The target is a polyketide synthesis cyclase.

Target sequence: MNPADADAVAETFAESDAGELPGIVGVTRRELFEFHGLYFHLIDAPADIAPTVSDVRGHPLFVDVNTKLEKFITAYEPATWRGPRDAMARSFYHWSAG

Starting minibinder: SLRRLVQLIINRDGKQFTLYLDLPEGIYPRVIVVDDDDDDDDLIIILAFFDENDRLVGAALFRLDKDGNVIYQRIFFFPQ

In silico complex, binder last:
């Protein structure tokens, strides 16, 4: 992910998380981190979401959010990171159900 | 307290890898990336565990090879 696209990714998830999709998948908390082009997606759920994601792959809400994100969430391109202090990935989006 | 499955999804070199932690409610990870300087393309990730008061209460260390295999992991909490 290009770090410059972090706001666009956050807005895309904010719109999707305001709807029904997190409840359909079972996600109750989401946090997104960026580190020099590396992208981390942290979720809370009561169970592994991979089987559920497979089941909902054709769902209109799932297709919509993934289509919007596809241009931003690409293969990792290593940035030239050199910094002993700046080892912490930047949290750029947080959401909780309820 | 409720238990939750924390799932960290990492996109690397066109592949997606997931790390799994079983954490109680009220524990919030932050992601730290470590460069170990040994030229093996391994990725070292520290999840620093914070409570609701932003106190550091534990951590997890993961070492991943270039193919996303977990070759080392350790999880600990500080004594309360």
């Amino acid at each position: 992910m290009n770090p410059a696209d972090a706001d666009a990714v956050a807005e895309t998830f904010a719109e999707s998380d305001a709807g029904e999709l997190p409840g359909i998948v079972g996600v109750t908390r989401r946090e997104l981190f960026e580190f020099h082009g590396l992208y981390f997606h942290l979720i809370d759920a009561p169970a592994d979401i991979a089987p559920t994601v497979s089941d909902v792959r054709g769902h209109p809400l799932f297709v919509d959010v993934n289509t919007k994100l596809e241009k931003f969430i690409t293969a990792y391109e290593p940035a030239t990171w050199r910094g002993p202090r700046d080892a912490m990935a930047r949290s750029f989006y947080h959401w909780s159900a309820g | 307290s409720l238990r939750r499955l924390v799932q960290l999804i990492i996109n690397r070199d066109g592949k997606q890898f997931t790390l799994y932690l079983d954490l109680p409610e009220g524990i919030y990870p932050r992601v730290i990336v470590v460069d170990d300087d040994d030229d093996d393309d391994d990725l070292i990730i520290i999840l620093a565990f914070f409570d609701e008061n932003d106190r550091l209460v534990g951590a997890a260390l993961f070492r991943l090879d270039k193919d996303g295999n977990v070759i080392y992991q350790r999880i600990f909490f500080f004594p309360q």

Every structure and effect described here comes from a computer's prediction and scoring of the interface, not from measurement.

## Variant 1: Two prolines

Changing the binder's Asp38 to Pro, in a loop, and Ala48 to Pro, in its fourth strand, raises predicted affinity. Neither position holds a steady contact before or after, but the binder's third strand shifts. Its Ile32 takes over the target's Phe33 and Phe40 from Val31, which moves to the target's Met88. Proline restricts the backbone, so the benefit may be indirect. Both changes stay in the best design so far, the incumbent.

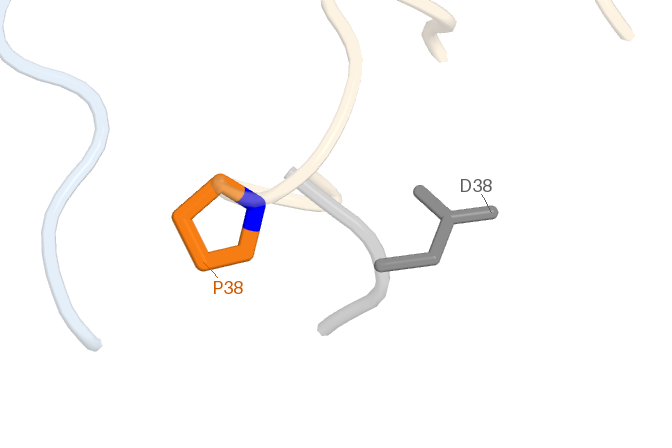
Asp38 to Pro, with the old binder laid onto the new pose and no target residue near enough to draw; close-ups show old side chains in gray, new ones in orange and target residues in blue. These views use one predicted model apiece and draw its polar contacts as dashes; a bond that most other predictions lack is treated as absent in the text.

## Variant 2: Along the first strand

With Leu5 to Ile and Ile9 to Tyr, the design scores below the incumbent. Both positions keep their backbone hydrogen bonds, to the target's Ala45 and His41 respectively. Ile5 still touches the target's Ala47 but loses Asp48, while Tyr9 leans on the target's Ile43 instead of His41. The strand pairing survives, so poorer side-chain fit is a plausible cause.

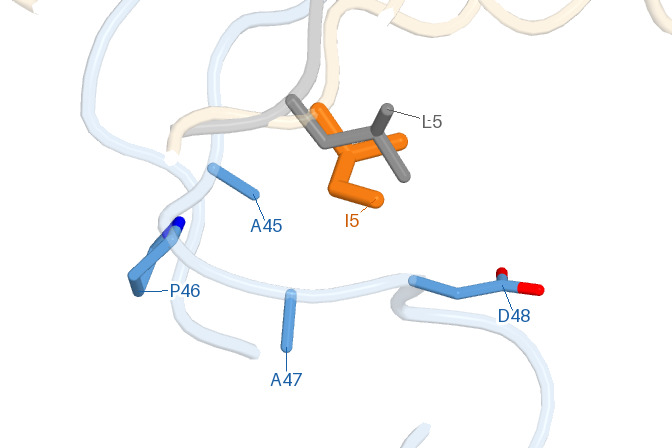
Leu5 to Ile beside the target's Ala45, Pro46, Ala47 and Asp48.

## Variant 3: Around the aromatic patch

Arg30 to Asp, Val31 to Phe, Val34 to Ala and Ile45 to Leu together send predicted affinity sharply down. No reliable pose emerges. In the incumbent, Val34 rests against the target's Phe35 and Phe40, and Ile45 also meets Phe40. Shrinking one and reshaping the other could loosen this hydrophobic cluster, although the charge reversal at 30 and the added bulk at 31 may also contribute.

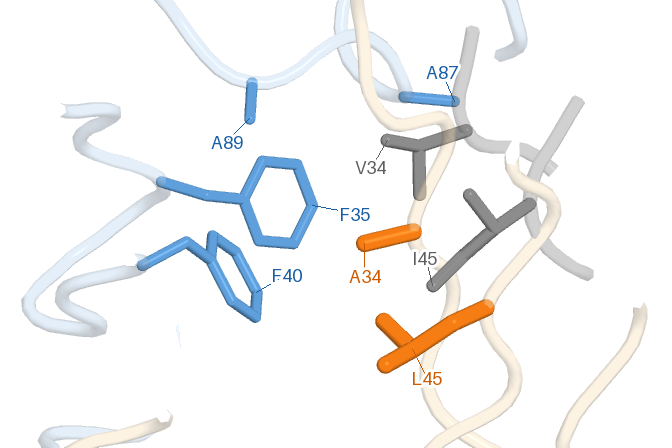
Val34 to Ala and Ile45 to Leu, with the target's Phe35, Phe40, Ala87 and Ala89.

## Variant 4: Charges at 7 and 20

Predicted affinity falls with Gln7 to Asp and Tyr20 to Arg. The binder's Gln7 packs against the target's Ile43, Asp48 and Ile49 and hydrogen bonds to the backbone of Ala47 and Ile49. The shorter Asp retains only the main-chain pairing with Ile43. On the binder's second strand, Arg20 replaces tyrosine's hydrogen bond and packing with a salt bridge to the target's Asp48, which apparently cannot make up for the losses.

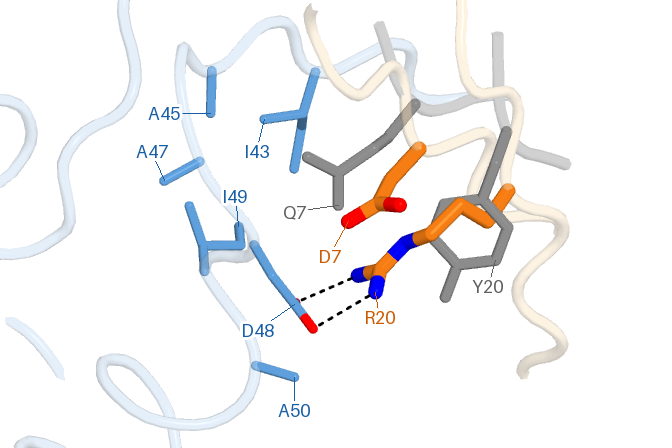
Gln7 to Asp and Tyr20 to Arg near the target's Ile43, Ala47, Asp48 and Ile49.

## Variant 5: Small polar side chains

Gln7 to Asn with Ile9 to Ser scores far below the incumbent. The model cannot place this binder with confidence. Asn keeps glutamine's amide but may be too short to reach the target's loop around Ala47. Ser gives up the bulk that lay against the target's His41, and it favors strands less than Ile does. Either could destabilize the pairing.

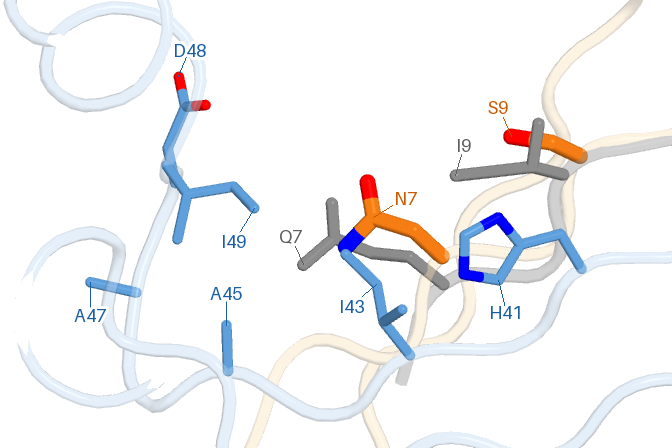
Gln7 to Asn and Ile9 to Ser, with the target's His41, Ile43 and Ala47 to Ile49.

## Variant 6: Lysine at 32

On its own, Ile32 to Lys lifts predicted affinity. Ile32 lay against the target's Phe33, Phe40 and Ala89. Lys32 instead runs along the target's Met88 and Asp86, forming a salt bridge with the latter, and the binder's Val31 returns to the two phenylalanines. Lysine seems to suit this spot because its hydrocarbon stem can pack while its charged tip reaches the acid. It is carried forward.

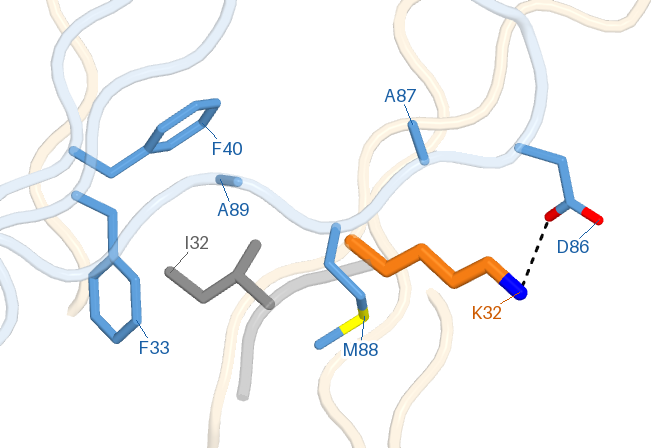
Ile32 to Lys among the target's Phe33, Phe40, Asp86 and Met88.

## Variant 7: The first and third strands

The combination of Leu5 to Tyr, Val6 to Thr, Ile9 to Met and Lys32 to Trp lowers predicted affinity. Tyr5 keeps leucine's contacts, Thr6 adds a hydrogen bond to the target's Asp44, and Met9 adds packing on the target's Ile43. However, Trp32 cannot form the salt bridge to the target's Asp86, and the binder's Gln7 lets go of the target's loop from Ala47 to Ile49. These losses may outweigh the additions, but no single change can be blamed.

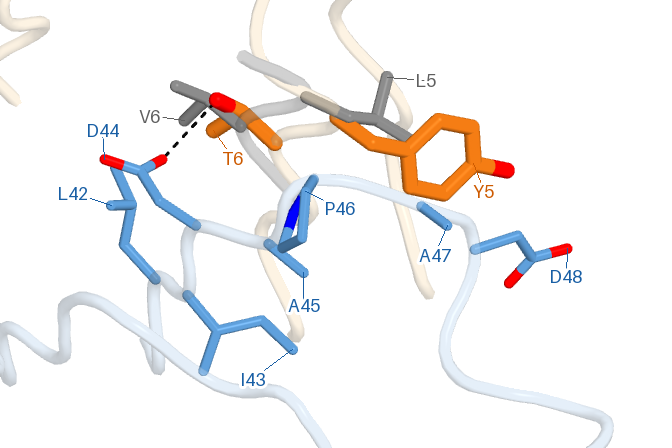
Leu5 to Tyr and Val6 to Thr along the target's Leu42 to Asp48.

## Variant 8: Arginine at 20

Tyr20 to Arg, this time alone, scores below the incumbent. Both side chains pack against the target's Asp48, and arginine swaps a hydrogen bond for a salt bridge. That looks like a good trade, so the contacts do not explain the fall. An exposed charge pair competes with water and need not be worth more than a neutral hydrogen bond.

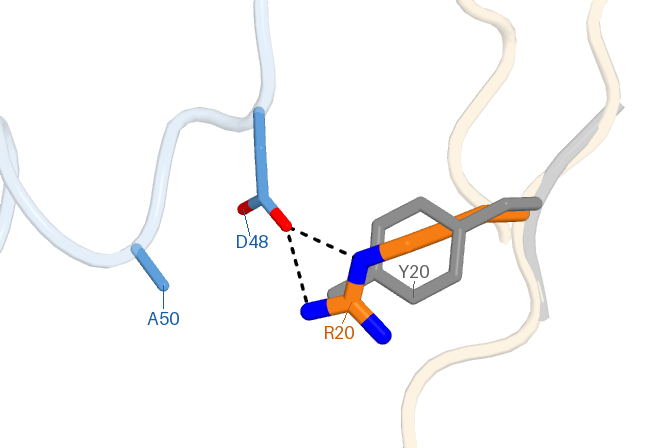
Tyr20 to Arg beside the target's Asp48 and Ala50.

## Variant 9: Four scattered positions

Predicted affinity rises when Leu5 to Phe, Asp22 to Thr, Arg30 to Lys and Ile71 to Leu are made together. The broad ring of Phe5 adds the target's Pro46 to leucine's contacts. In the binder's loop, Arg30 touched the target's Met88, whereas Lys30 packs on Phe33 and forms a salt bridge with Glu31, despite the nearby positive Arg29. Positions 22 and 71 make no lasting contact.

Elsewhere, the binder's Asp35 gains a backbone hydrogen bond to the target's Arg85, while Gln7 loses its hold on the target's loop. Positions 5 and 30 are plausible contributors, though neither is isolated. All four changes join the incumbent.

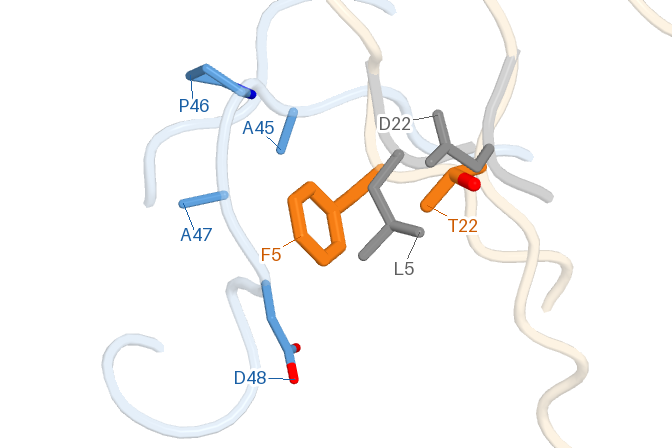
Leu5 to Phe and Asp22 to Thr, with the target's Ala45 to Asp48.

## Variant 10: Positions 9 and 18

Ile9 to Thr plus Thr18 to Asp scores below the incumbent. Thr9 preserves the backbone bond to the target's His41, and position 18, on the second strand, stays clear of the target. The losses appear elsewhere: the binder's Arg12 leaves the target's Trp81, Asp35 loses a salt bridge to Arg82, and Asp36 loses a hydrogen bond to Arg85. Local contacts do not show how the changes cause this.

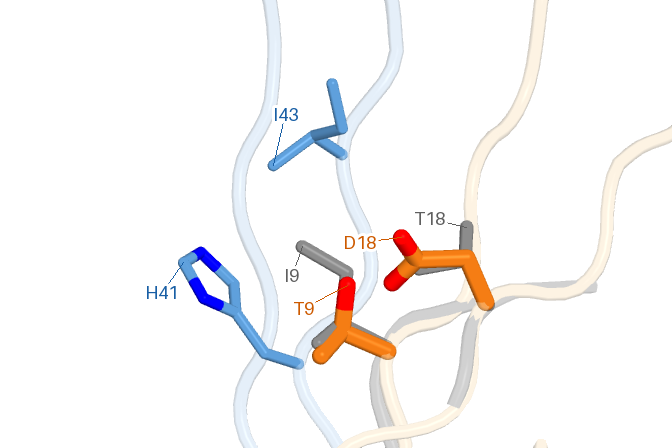
Ile9 to Thr and Thr18 to Asp, with the target's His41 and Ile43.

## Variant 11: Aromatics at 31 and 35

Val31 to Trp and Asp35 to Tyr bring a steep fall in predicted affinity. No dependable pose remains to inspect. Val31 had nestled against the target's Phe33, Phe40 and Ala89, where tryptophan may be too large. Asp35 had formed a salt bridge with the target's Arg82, which neutral tyrosine cannot reproduce. Both variants with an aromatic at 31 have fallen far, though always alongside other changes.

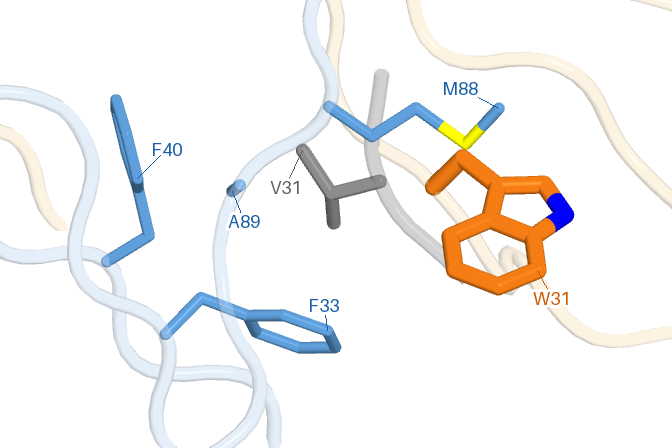
Val31 to Trp against the target's Phe33, Phe40, Met88 and Ala89.

## Variant 12: Positions 9, 16 and 20

A variant carrying Ile9 to Thr, Gln16 to Ser and Tyr20 to Lys scores above the incumbent. Tyr20 had by now drifted off the target, and Lys20 restores contact by packing on the target's Asp48 and forming a salt bridge with it. Unlike Arg20 earlier, it has no existing interaction to replace, which may explain the difference. Thr9 keeps its backbone bond, and position 16 remains out of contact.

The binder's Phe5 also spreads onto the target's Ile43 and Ala45, although Lys32 loses its salt bridge. All three changes are kept. Thr9 has now appeared in both a fall and a rise, so its own effect is unclear.

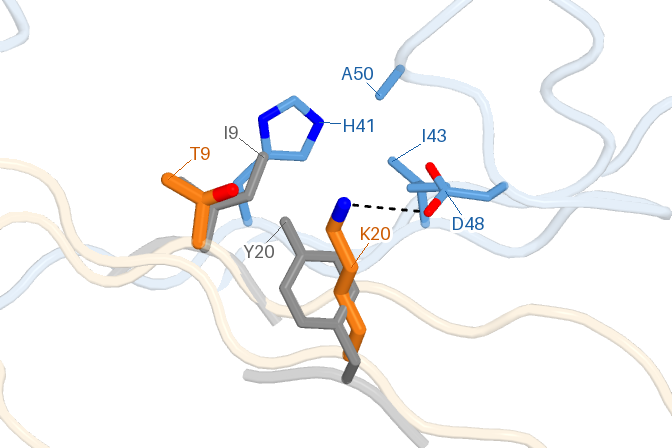
Ile9 to Thr and Tyr20 to Lys, with the target's His41, Ile43, Asp48 and Ala50.

## Variant 13: The start of the first strand

Predicted affinity drops heavily with Arg4 to Tyr and Phe5 to Met. Arg4 packed against the target's Asp44 and formed a salt bridge with it, while Tyr4 only grazes the target's Thr28, Ala45 and Pro46. Met5 keeps the backbone bond but loses the ring's packing on the target's Ile43 and Ala45. Weakening two neighboring anchors at once probably accounts for the size of the fall.

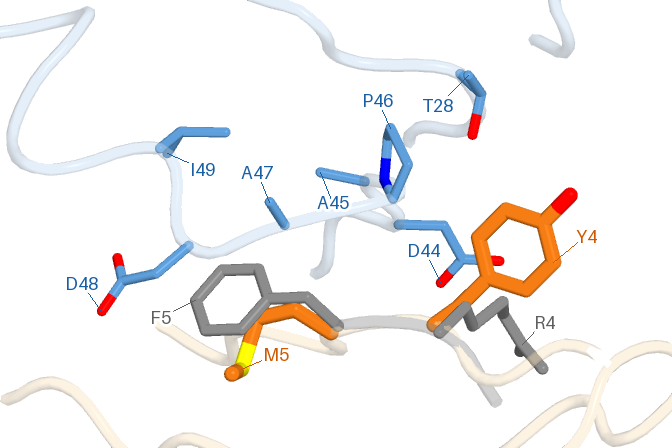
Arg4 to Tyr and Phe5 to Met near the target's Thr28 and Asp44 to Asp48.

## Variant 14: Lysine at 28

Tyr28 to Lys scores about level with the incumbent. The tyrosine, in a binder loop, rests on the target's Arg29, while lysine hardly reaches that residue. The contact therefore seems to contribute little. With nothing gained, Tyr28 stays.

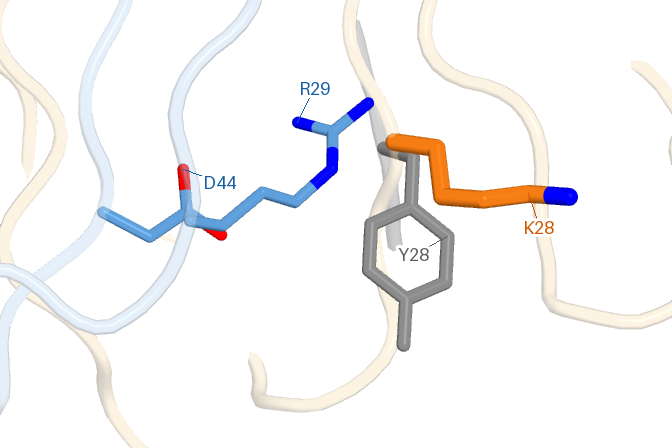
Tyr28 to Lys near the target's Arg29 and Asp44.

## Variant 15: Two leucines

Making Lys32 to Leu and Val33 to Leu puts the design far below the incumbent. The third strand slips by one residue. Leu32 turns from the target's Ala87 and Met88 to Phe33, Phe40 and Ala89, much as Ile32 once did. Leu33 moves to the target's Met88, leaving Phe35 and Phe40 to the binder's Val34. The binder's Arg4 and Phe5 lose packing too. Lys32 may help fix the strand's alignment by preferring the exposed side.

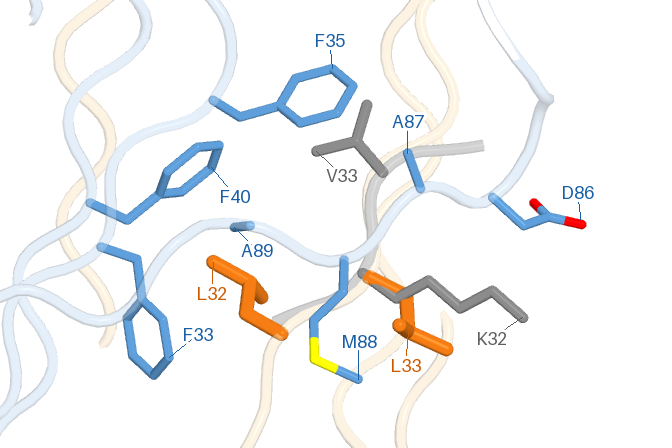
Lys32 to Leu and Val33 to Leu, with the target's Phe33, Phe35, Phe40 and Asp86 to Ala89.

## Variant 16: Two loop aspartates

With Asp13 to Arg and Asp54 to Gly, predicted affinity rises. Asp13 sat near the target's Glu77, pairing like charges, whereas Arg13 makes no consistent contact. Position 54 is off the interface in both designs. Meanwhile, the binder's Lys32 regains its salt bridge to the target's Asp86, and Val33 and Val34 add backbone bonds to that residue. Relieving the repulsion may let the binder settle, though Gly54 could also matter. Both changes are retained.

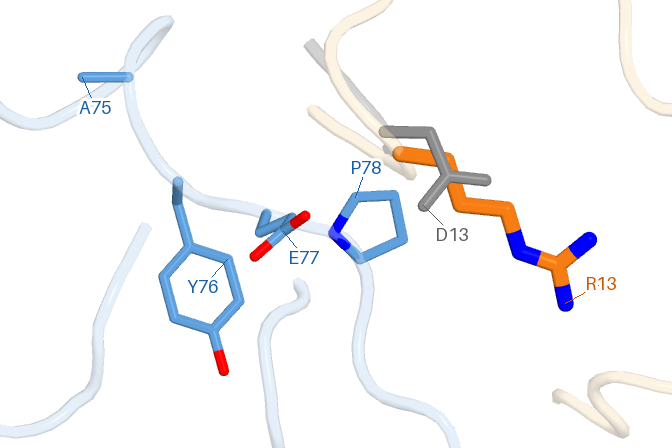
Asp13 to Arg near the target's Tyr76, Glu77 and Pro78.

## Variant 17: Three branched side chains

Leu8 to Ile, Arg12 to Val and Tyr28 to Thr together score below the incumbent. Ile8 still meets the target's Phe40 and Leu42, Val12 keeps Leu38 and adds Trp81, and Thr28 only brushes Arg29. The binder's Asp35 gains a salt bridge to the target's Arg82, but Val34 loses its backbone bond to Asp86, and Lys32 and Val33 lose some packing. A looser third strand could be responsible, though the mixed contacts leave this uncertain.

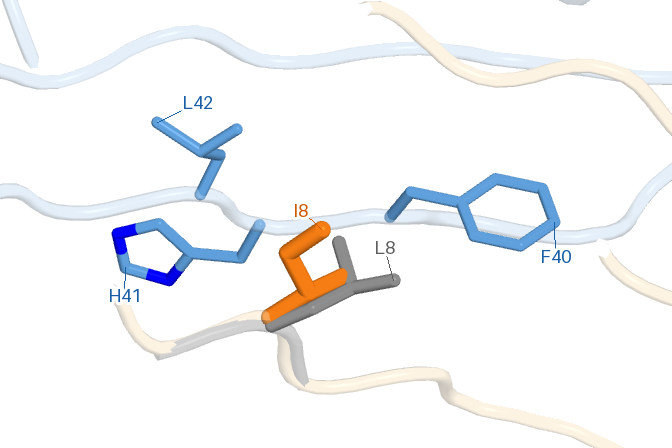
Leu8 to Ile beside the target's Phe40, His41 and Leu42.

## What the target wants

The best design is variant 16, which scores far above the start and has a confidently predicted interface.

Final sequence: SLRRFVQLTINRRGKSFTLKLTLPEGIYPKVKVVDDDPDDDDLIIILPFFDENGRLVGAALFRLDKDGNVLYQRIFFFPQ

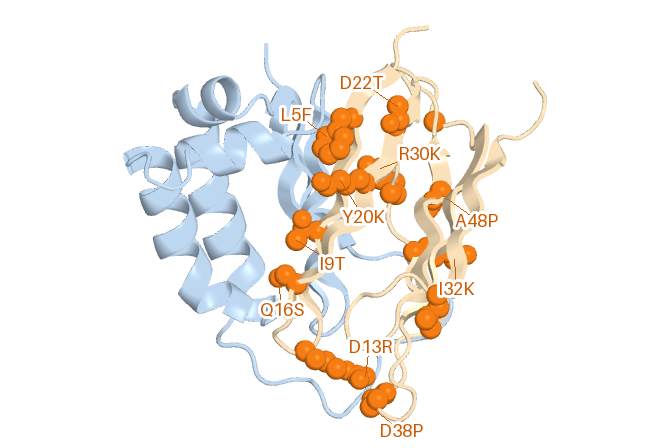
The final complex, with the target in pale blue, the binder in pale orange and side chains that differ from the start as orange spheres.

The predictions favor a binder that pairs backbones with two stretches of the target: its first strand with the target's Tyr39 to Ala45, and positions 31 to 34 with the target's Asp86 to Ala89. Aliphatic side chains at binder positions 6, 8, 10, 31, 33 and 45 cover the target's hydrophobic patch of Phe33, Phe35, Leu38, Phe40 and Leu42. Phe at 5 and a long Gln at 7 pack on the target's Ile43.

Around this core, the models favor complementary charges. The binder's Arg4, Lys20, Lys30 and Lys32 meet the target's Asp44, Asp48, Glu31 and Asp86 respectively, while its Asp35 and Asp37 face the target's Arg85 and Arg82. Only Lys32 shows a benefit in isolation, and Arg20 shows that a new salt bridge is no guarantee.

The predictions argue against hydrophobic residues at 32, aromatics at 31, shorter side chains at 7, losing Arg4 and Phe5, and placing an acid near the target's Glu77. Most of these warnings come from combined changes, so they are tendencies rather than firm rules.